# Nanobody edits against a DUF2325 domain-containing protein

Target, a DUF2325 domain-containing protein: MSVVIIGGNDRMISEYKQICKEYQCKAKVFTQMPGNLKGQIGNPDLLVLFTSTVSHKMINSALKEASKKNLSIARCHSASSTALKSILSDHFIVS

Starting nanobody (the binder), numbered sequentially along its chain: QVQLVESGGGLVQPRGSLRLSCAASGFVSGIIFVSWYRQAPGKEREMVSTIILDTGITNYSDSVKGRFTISRDNAKNTVYLHMNSLKPEDTAVYYCNANWRGRRPWGQGTQVTVSS

Structure prediction before any mutation:
């Protein structure tokens, strides 16, 4: 299972990855806008968008790519560990 | 906790028009975008069009661009597919699908038949 996280706090990248690992997911984390969003997001099983830490332009770009590629995307204002766990528990099984 | 119901399918002549509806019920506030898919007999299901509900941004497959229009009525929690200039190759079961909190619920489908 694969997850792409867009947004969040730089200091939490390792924690985001560890949380995803608990749900048997490999994570890519982009806390800032990647130069090639289309190529960098690929086709993950879930795209997580933390909106509190990203610009409106980045939010709209992520939504547009998810809709074009028909990707599953979860949008959440909070970028906390609790928010990520809540999103993942809705989609995956804890190992 | 969200249900999607398609309606508006039927039999239509070539170059005719139909409007499909996808009515959402339940916890609809979690829907980010709605897509229309279609599946013809013996073929794989293919995406037709997508609309992001809060921005109105749309996307279309090349096979329907210029002929089909997707729209929304957020007050009625309904997404429409306006199909114009219909061709026999548009014959399929049409499904709506939502991105609901990262999950992908499907409707049951509505048949569109374009007579040759």
């Amino acid at each position: 299972m694969s997850v792409v996280i867009i947004g969040g706090n730089d200091r939490m990248i390792s924690e985001y990855k560890q949380i995803c690992k608990e749900y048997q997911c490999k994570a890519k984390v982009f806390t800032q806008m990647p130069g090639n969003l289309k190529g960098q997001i690929g086709n993950p099983d879930l795209l997580v968008l933390f909106t509190s830490t990203v610009s409106h332009k980045m939010i709209n770009s992520a939504l547009k790519e998810a809709s074009k590629k028909n990707l599953s995307i979860a949008r959440c204002h909070s970028a906390s560990s609790t928010a990520l766990k809540s999103i993942l528990s809705d989609h995956f099984i804890v190992s | 906790q969200v249900q999607l119901v398609e309606s508006g399918g039927g039999l239509v002549q070539p170059r005719g028009s139909l409007r499909l509806s996808c009515a959402a019920s339940g916890f609809v506030s979690g829907i980010i975008f709605v897509s229309w898919y279609r599946q013809a007999p013996g073929k794989e299901r293919e995406m037709v069009s997508t609309i992001i509900l809060d921005t109105g941004i749309t996307n279309y497959s090349d096979s329907v661009k210029g002929r089909f229009t997707i729209s929304r009525d957020n007050a009625k929690n309904t997404v429409y597919l306006h199909m114009n200039s219909l061709k026999p190759e548009d014959t399929a079961v049409y499904y709506c699908n939502a991105n609901w909190r990262g999950r992908r619920p499907w409707g049951q489908g509505t048949q569109v038949t374009v007579s040759s």

All structures and binding outcomes below were computed from models of the target–binder complex, not measured.

## N99H

With N99H in CDR3, the first candidate was predicted to bind much more weakly than the starting design. Binder Asn99 had lain against Ile73, in a target strand, and hydrogen-bonded to its backbone. The histidine variant could not be placed reliably, possibly because a ring did not fit this close to the strand.

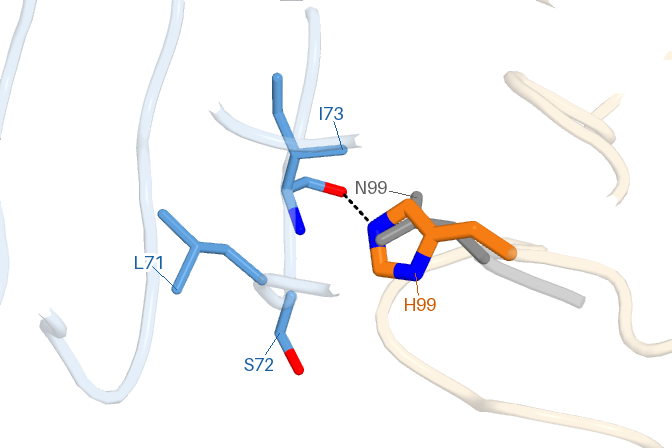
N99H near target Leu71, Ser72 and Ile73, with the old side chain in gray, the new one in orange and target residues in blue. Each close-up shows one of several predicted models, with close polar atoms joined by dashes; the text goes by what most predictions agree on, which may be fewer bonds.

## S35L

Predicted affinity fell sharply with S35L in CDR1. Binder Ser35 had only grazed Asn70, in a target loop, yet the leucine variant had no dependable binding geometry. The larger side chain may have crowded that loop or neighboring binder residues.

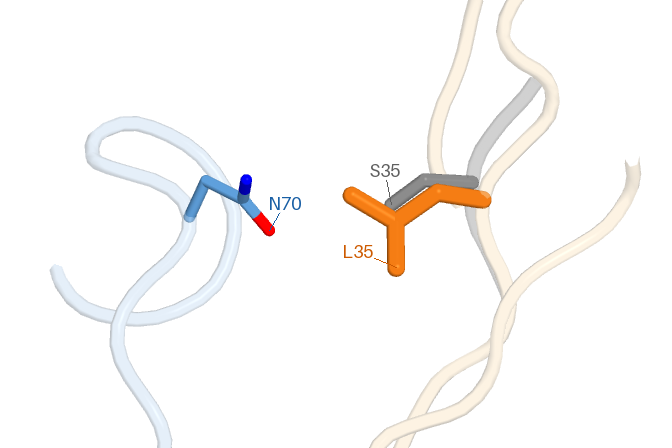
S35L beside target Asn70.

## N59S+R101L

The modelled interaction got weaker with N59S+R101L. In CDR2, binder Asn59 had rested against target Lys68, which serine scarcely reached. In CDR3, Leu101 kept the backbone hydrogen bond to target His91 but lacked the charge for arginine's salt bridge with target Asp90. Either loss could have contributed.

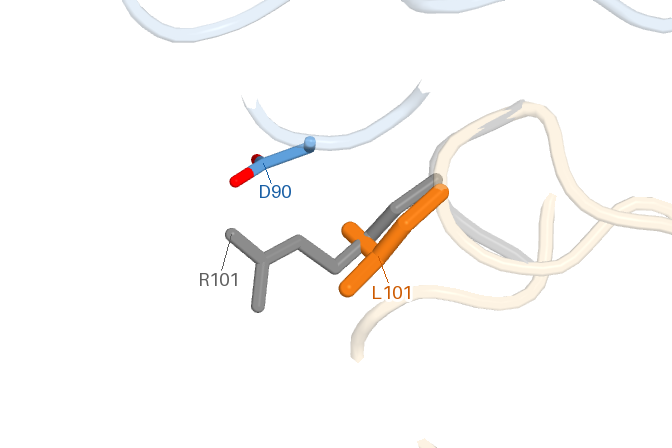
R101L beside target Asp90.

## I57W+R104K

The candidate carrying I57W+R104K was predicted to bind more tightly and became the incumbent. In CDR2, binder Ile57 had made no consistent contact, whereas Trp57 lay against Lys64 and Lys68 of a target helix, and binder Ile52 also gained contact with Lys64. A broad indole ring suits the long aliphatic stems of lysines.

In CDR3, Lys104 still touched target Asn70 and hydrogen-bonded to its backbone, but lacked arginine's bond to the Asn70 side chain and its contact with target Ser72. The new contacts suggested tryptophan as the source of the gain, although neither edit was tested alone.

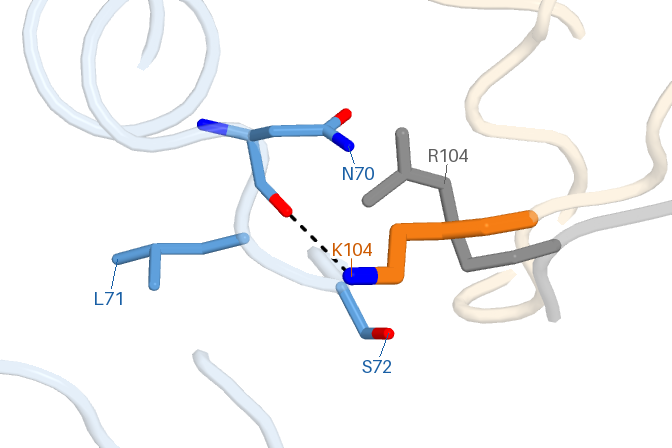
R104K near target Asn70, Leu71 and Ser72.

## F33H

F33H in CDR1 was computed to be highly unfavorable. Binder Phe33 had covered Ala66 and Ser67 of the target helix, and with histidine the model settled on no reliable complex. A smaller, more polar ring was probably a poor cover for this surface.

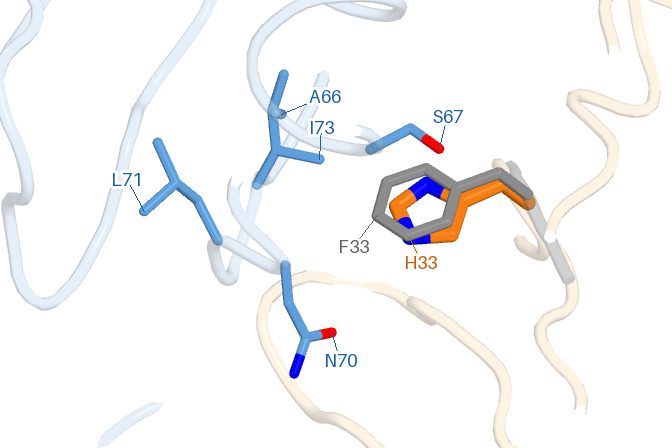
F33H near target Ala66, Ser67, Asn70, Leu71 and Ile73.

## F33L

Predicted affinity dropped with F33L. Binder Leu33 still met target Ser67 but no longer reached Ala66. Binder Thr50 and Ile52 lost contact with Ser67, and binder Gly102 lost its backbone hydrogen bond to target Ser72, while binder Asn99 gained contacts with target Leu71 and Ser72. Hydrophobicity alone did not appear to replace the size and flat shape of phenylalanine.

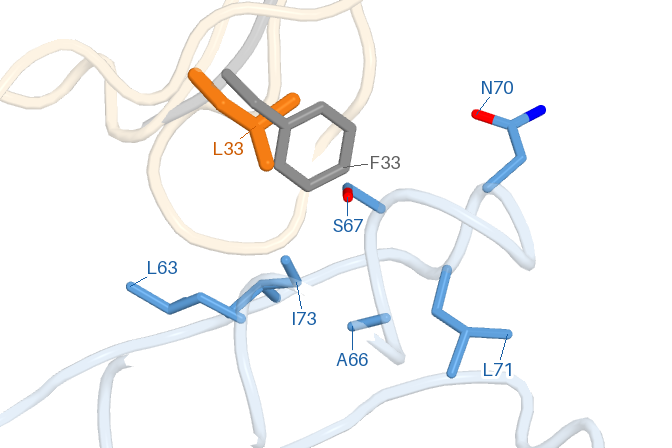
F33L near target Leu63, Ala66, Ser67, Asn70, Leu71 and Ile73.

## N97D+N99D

The modelled interaction became far weaker with N97D+N99D in CDR3. Binder Asn97 had brushed target Asn70, and binder Asn99 had bonded to the backbone of target Ile73. The candidate's placement was uncertain. Aspartate resembles asparagine in shape but is charged and cannot donate a side-chain hydrogen bond, which may have been costly beside the target backbone. The effects of the two edits could not be separated.

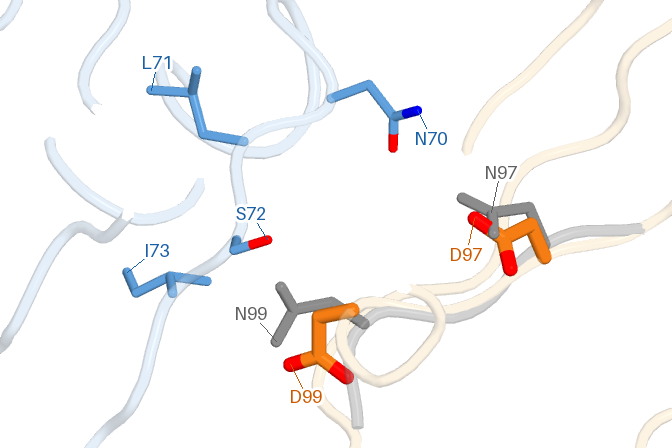
N97D+N99D laid onto the incumbent's pose, near target Asn70, Leu71, Ser72 and Ile73.

## N99V

The N99V candidate was predicted to bind far more weakly. Binder Val99 made only glancing contact with target Asn70, Leu71 and Ile73, and the hydrogen bond to the Ile73 backbone was gone. A branched, nonpolar side chain apparently supplied neither the polar partner nor the close fit that asparagine had offered.

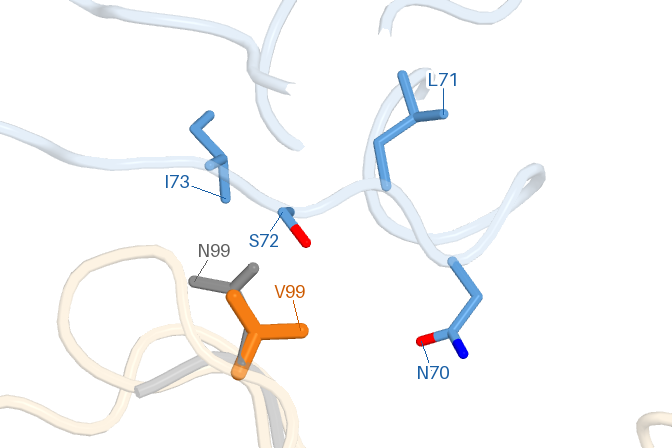
N99V near target Asn70, Leu71, Ser72 and Ile73.

## I32P

I32P in CDR1 brought a steep fall in predicted affinity. Binder Ile32 had lain against Ile73 and Arg75 on the target strand, and the proline variant gave no trustworthy arrangement. Proline restricts the backbone and removes its amide hydrogen, so it may have distorted the loop that also carried binder Phe33.

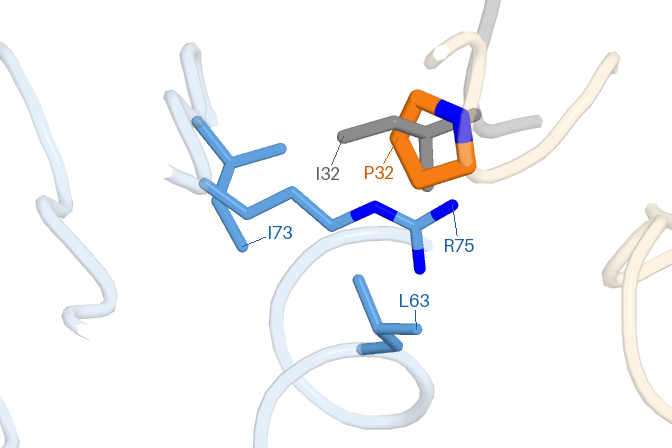
I32P near target Leu63, Ile73 and Arg75.

## K104P

K104P in CDR3 was computed to be strongly unfavorable. Binder Lys104 had touched target Asn70 and hydrogen-bonded to its backbone. With proline, the binder's position was unresolved. Proline could offer neither the reach nor the hydrogen-bond donor of lysine, and it may also have bent CDR3.

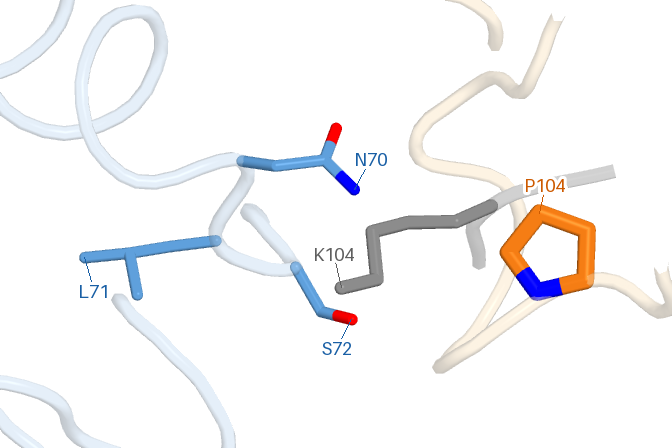
K104P near target Asn70, Leu71 and Ser72.

## F33Y

The modelled interaction got stronger with F33Y, and this candidate became the incumbent, retaining I57W+R104K. Binder Tyr33 preserved the ring's contacts with target Ala66 and Ser67, reached target Asn70 and hydrogen-bonded to the backbone of target Leu71. The added hydroxyl probably explained the gain, supplying a polar partner for the loop while the ring still covered the helix.

The gain came despite losses elsewhere. Binder Tyr37 no longer pressed against target Asn70, binder Thr50 left target Ser67, and binder Gly102 lost its backbone bond to target His91.

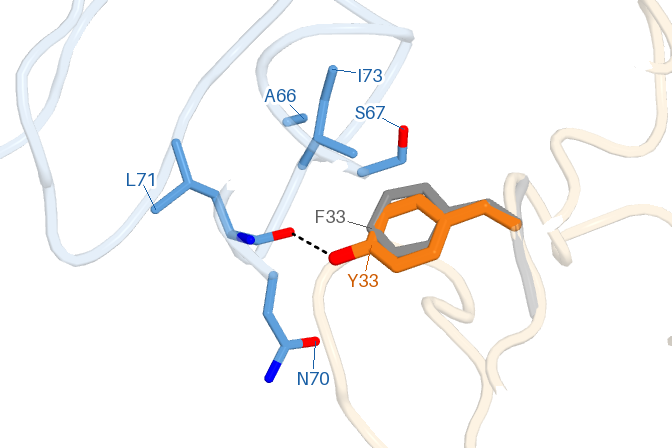
F33Y near target Ala66, Ser67, Asn70, Leu71 and Ile73.

## D54Y+N99S

Predicted affinity fell markedly with D54Y+N99S. In CDR2, binder Asp54 had formed a salt bridge with target Arg75, which Tyr54 exchanged for contacts with target Ile59 and Leu63. In CDR3, Ser99 kept a hydrogen bond to the backbone of target Ile73 but no longer nestled against that residue. Binder Arg101 also lost its backbone bond to target His91. Added contacts from binder Tyr37 and Lys104 to the target loop did not compensate, and neither edit could be singled out as the cause.

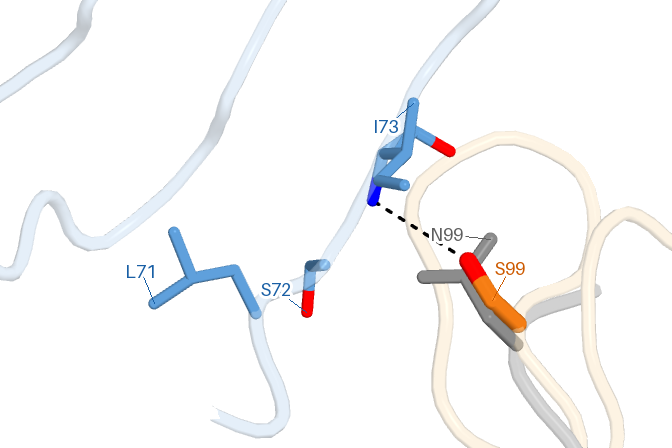
N99S near target Leu71, Ser72 and Ile73.

## Y33Q

Y33Q made the modelled interaction much weaker. Binder Gln33 touched and hydrogen-bonded to target Ser67 but gave up tyrosine's contacts with target Ala66, Asn70 and Leu71. Binder Asn99 took up a bond to the Leu71 backbone, while binder Ile52 lost contact with target Lys64. A polar tip without the aromatic ring seemed insufficient here.

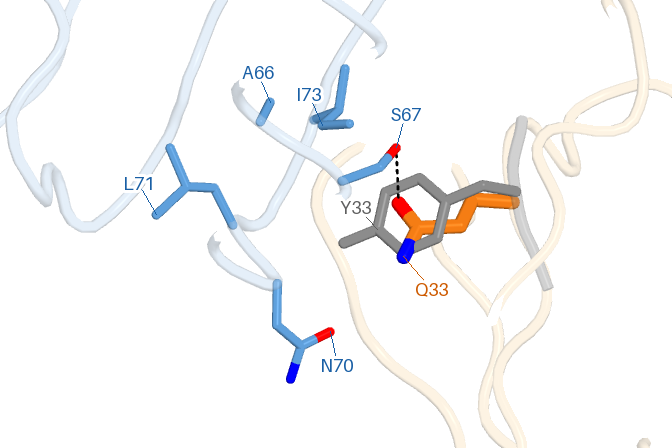
Y33Q near target Ala66, Ser67, Asn70, Leu71 and Ile73.

## Y33M

The Y33M candidate was also predicted to bind much more weakly. Binder Met33 lay against target Ser67 and Ile73, without tyrosine's contacts to Ala66 and Asn70 or its bond to Leu71. In CDR2, binder Ile52 lost target Ser67 and binder Trp57 lost target Lys68. As with leucine and glutamine, CDR2 contacts were disturbed, suggesting that a large ring at position 33 helped seat that loop on the target helix.

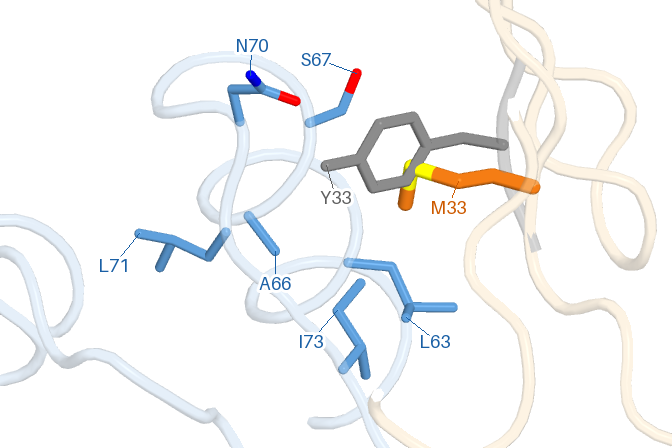
Y33M near target Leu63, Ala66, Ser67, Asn70, Leu71 and Ile73.

## R103F

Predicted affinity rose substantially with R103F in CDR3, which joined the earlier retained edits in a new incumbent. Binder Arg103 had hydrogen-bonded to the backbone of target Asp90 without forming a salt bridge. Phe103 gave up that bond and lay against both Asp90 and His91 of the target. A flat ring beside histidine probably buried surface more effectively than a flexible, charged chain, despite the nearby acid.

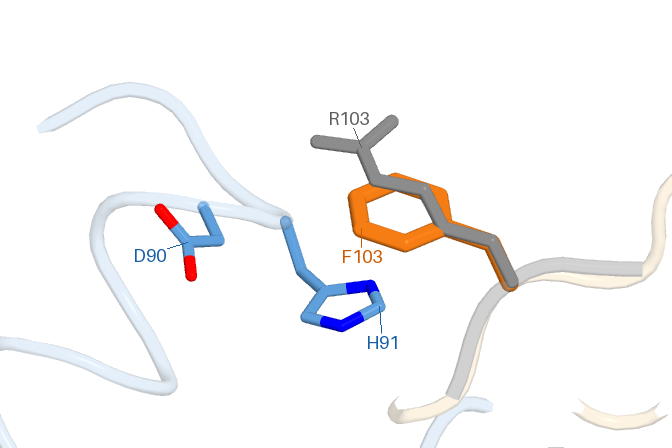
R103F beside target Asp90 and His91.

## K104N

K104N was computed to be very unfavorable. In this incumbent, binder Lys104 hydrogen-bonded to both the backbone and the side chain of target Asn70. Asn104 bonded to target Ser72 instead, and a renewed contact between binder Tyr37 and Asn70 did not offset the change. The shorter, neutral side chain probably could not reach Asn70 as lysine and arginine had.

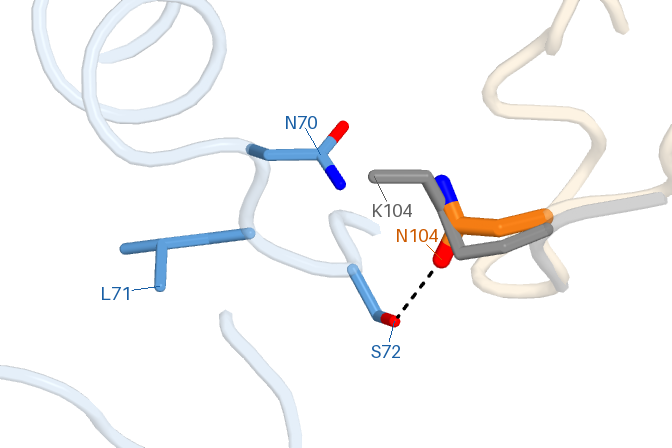
K104N near target Asn70, Leu71 and Ser72.

## N99F

With N99F, predicted affinity dropped steeply. The candidate yielded no credible pose to compare with binder Asn99's fit against target Ile73. Phenylalanine adds bulk and has no side-chain group for a conventional hydrogen bond. Together with the earlier edits here, this suggested a confined site suited to a compact, neutral amide.

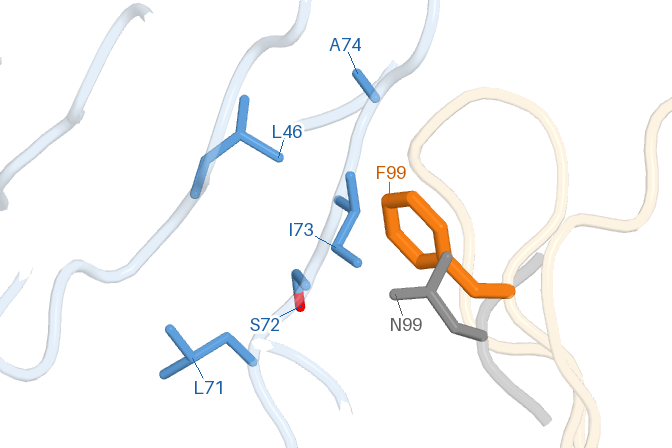
N99F near target Leu46, Leu71, Ser72, Ile73 and Ala74.

## I32T

Predicted affinity was essentially unchanged by I32T, and the incumbent kept isoleucine. Binder Thr32 maintained contact with target Arg75 and touched target Leu63 in place of Ile73. Threonine shares isoleucine's branching near the backbone, which may explain why it was tolerated where proline was not.

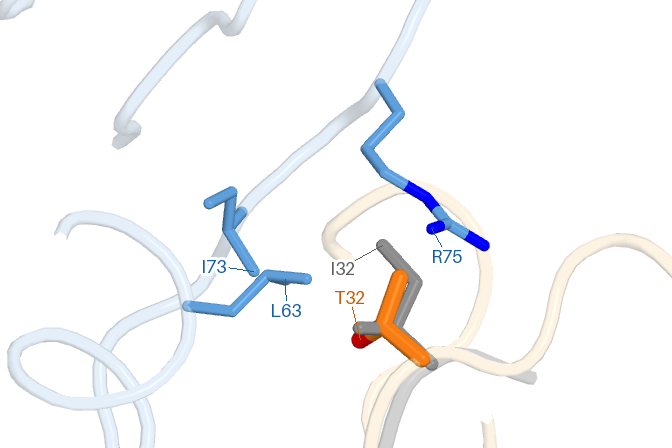
I32T near target Leu63, Ile73 and Arg75.

## G102R

The modelled interaction weakened greatly with G102R in CDR3. The backbone of binder Gly102 had hydrogen-bonded to target Ser72 and to the backbone of target Ile73. Arg102 lost these bonds and lay against target Asp90 and His91, while binder Phe103 lost its contacts with both. Having no side chain probably let glycine approach the strand and left room for the neighboring ring.

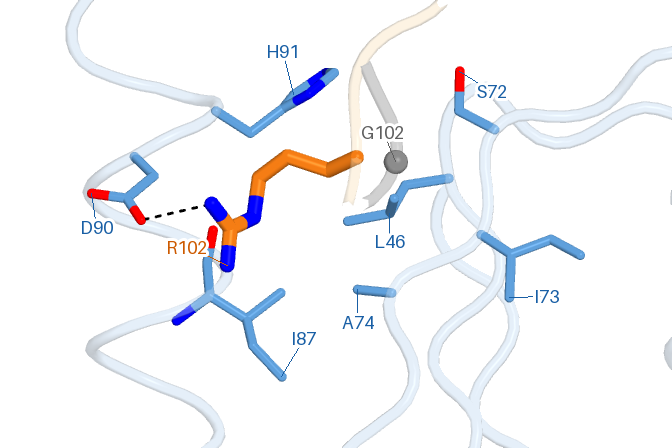
G102R near target Leu46, Ser72, Ile73, Ala74, Ile87, Asp90 and His91.

## Final design

The best design carried F33Y+I57W+R103F+R104K. It was predicted to bind far more tightly than the starting nanobody, and its interface was modelled with confidence.

Final sequence: QVQLVESGGGLVQPRGSLRLSCAASGFVSGIIYVSWYRQAPGKEREMVSTIILDTGWTNYSDSVKGRFTISRDNAKNTVYLHMNSLKPEDTAVYYCNANWRGFKPWGQGTQVTVSS

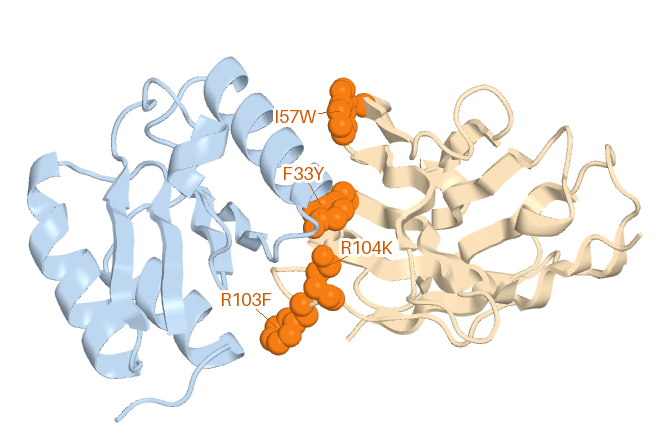
The final complex, with the target in pale blue, the binder in pale orange and side chains that differ from the start as orange spheres.

## What the target wants from a binder

The predictions favored a close polar fit along the target's loop and strand from Asn70 to Ile73. Binder Asn99 and Gly102 bonded to the Ile73 backbone, and every candidate that replaced either was computed to be much worse. Binder position 104 suited a long, basic hydrogen-bond donor, lysine or arginine, directed at target Asn70, which framework Tyr37 of the binder also engaged.

Around this core, the predictions favored large aromatic side chains on the target's helices. Tyrosine was best at binder position 33, covering target Ala66 and Ser67 while bonding to the Leu71 backbone. Phenylalanine at binder position 103, against target Asp90 and His91, gave the largest predicted gain. Tryptophan at binder position 57 suited target Lys64 and Lys68, although it was tested only with R104K.

Binder Ile52 added hydrophobic contact with target Leu63, Lys64 and Ser67, and binder position 32 accepted isoleucine or threonine beside target Arg75. Binder Asp54, paired with Arg75, and binder Arg101 appeared worth keeping, though each was replaced only alongside another edit.

The predictions argued against added bulk at binder positions 35, 99 and 102, proline at 32 or 104, a shorter side chain at 104, smaller or nonaromatic residues at 33, and paired acids at 97 and 99.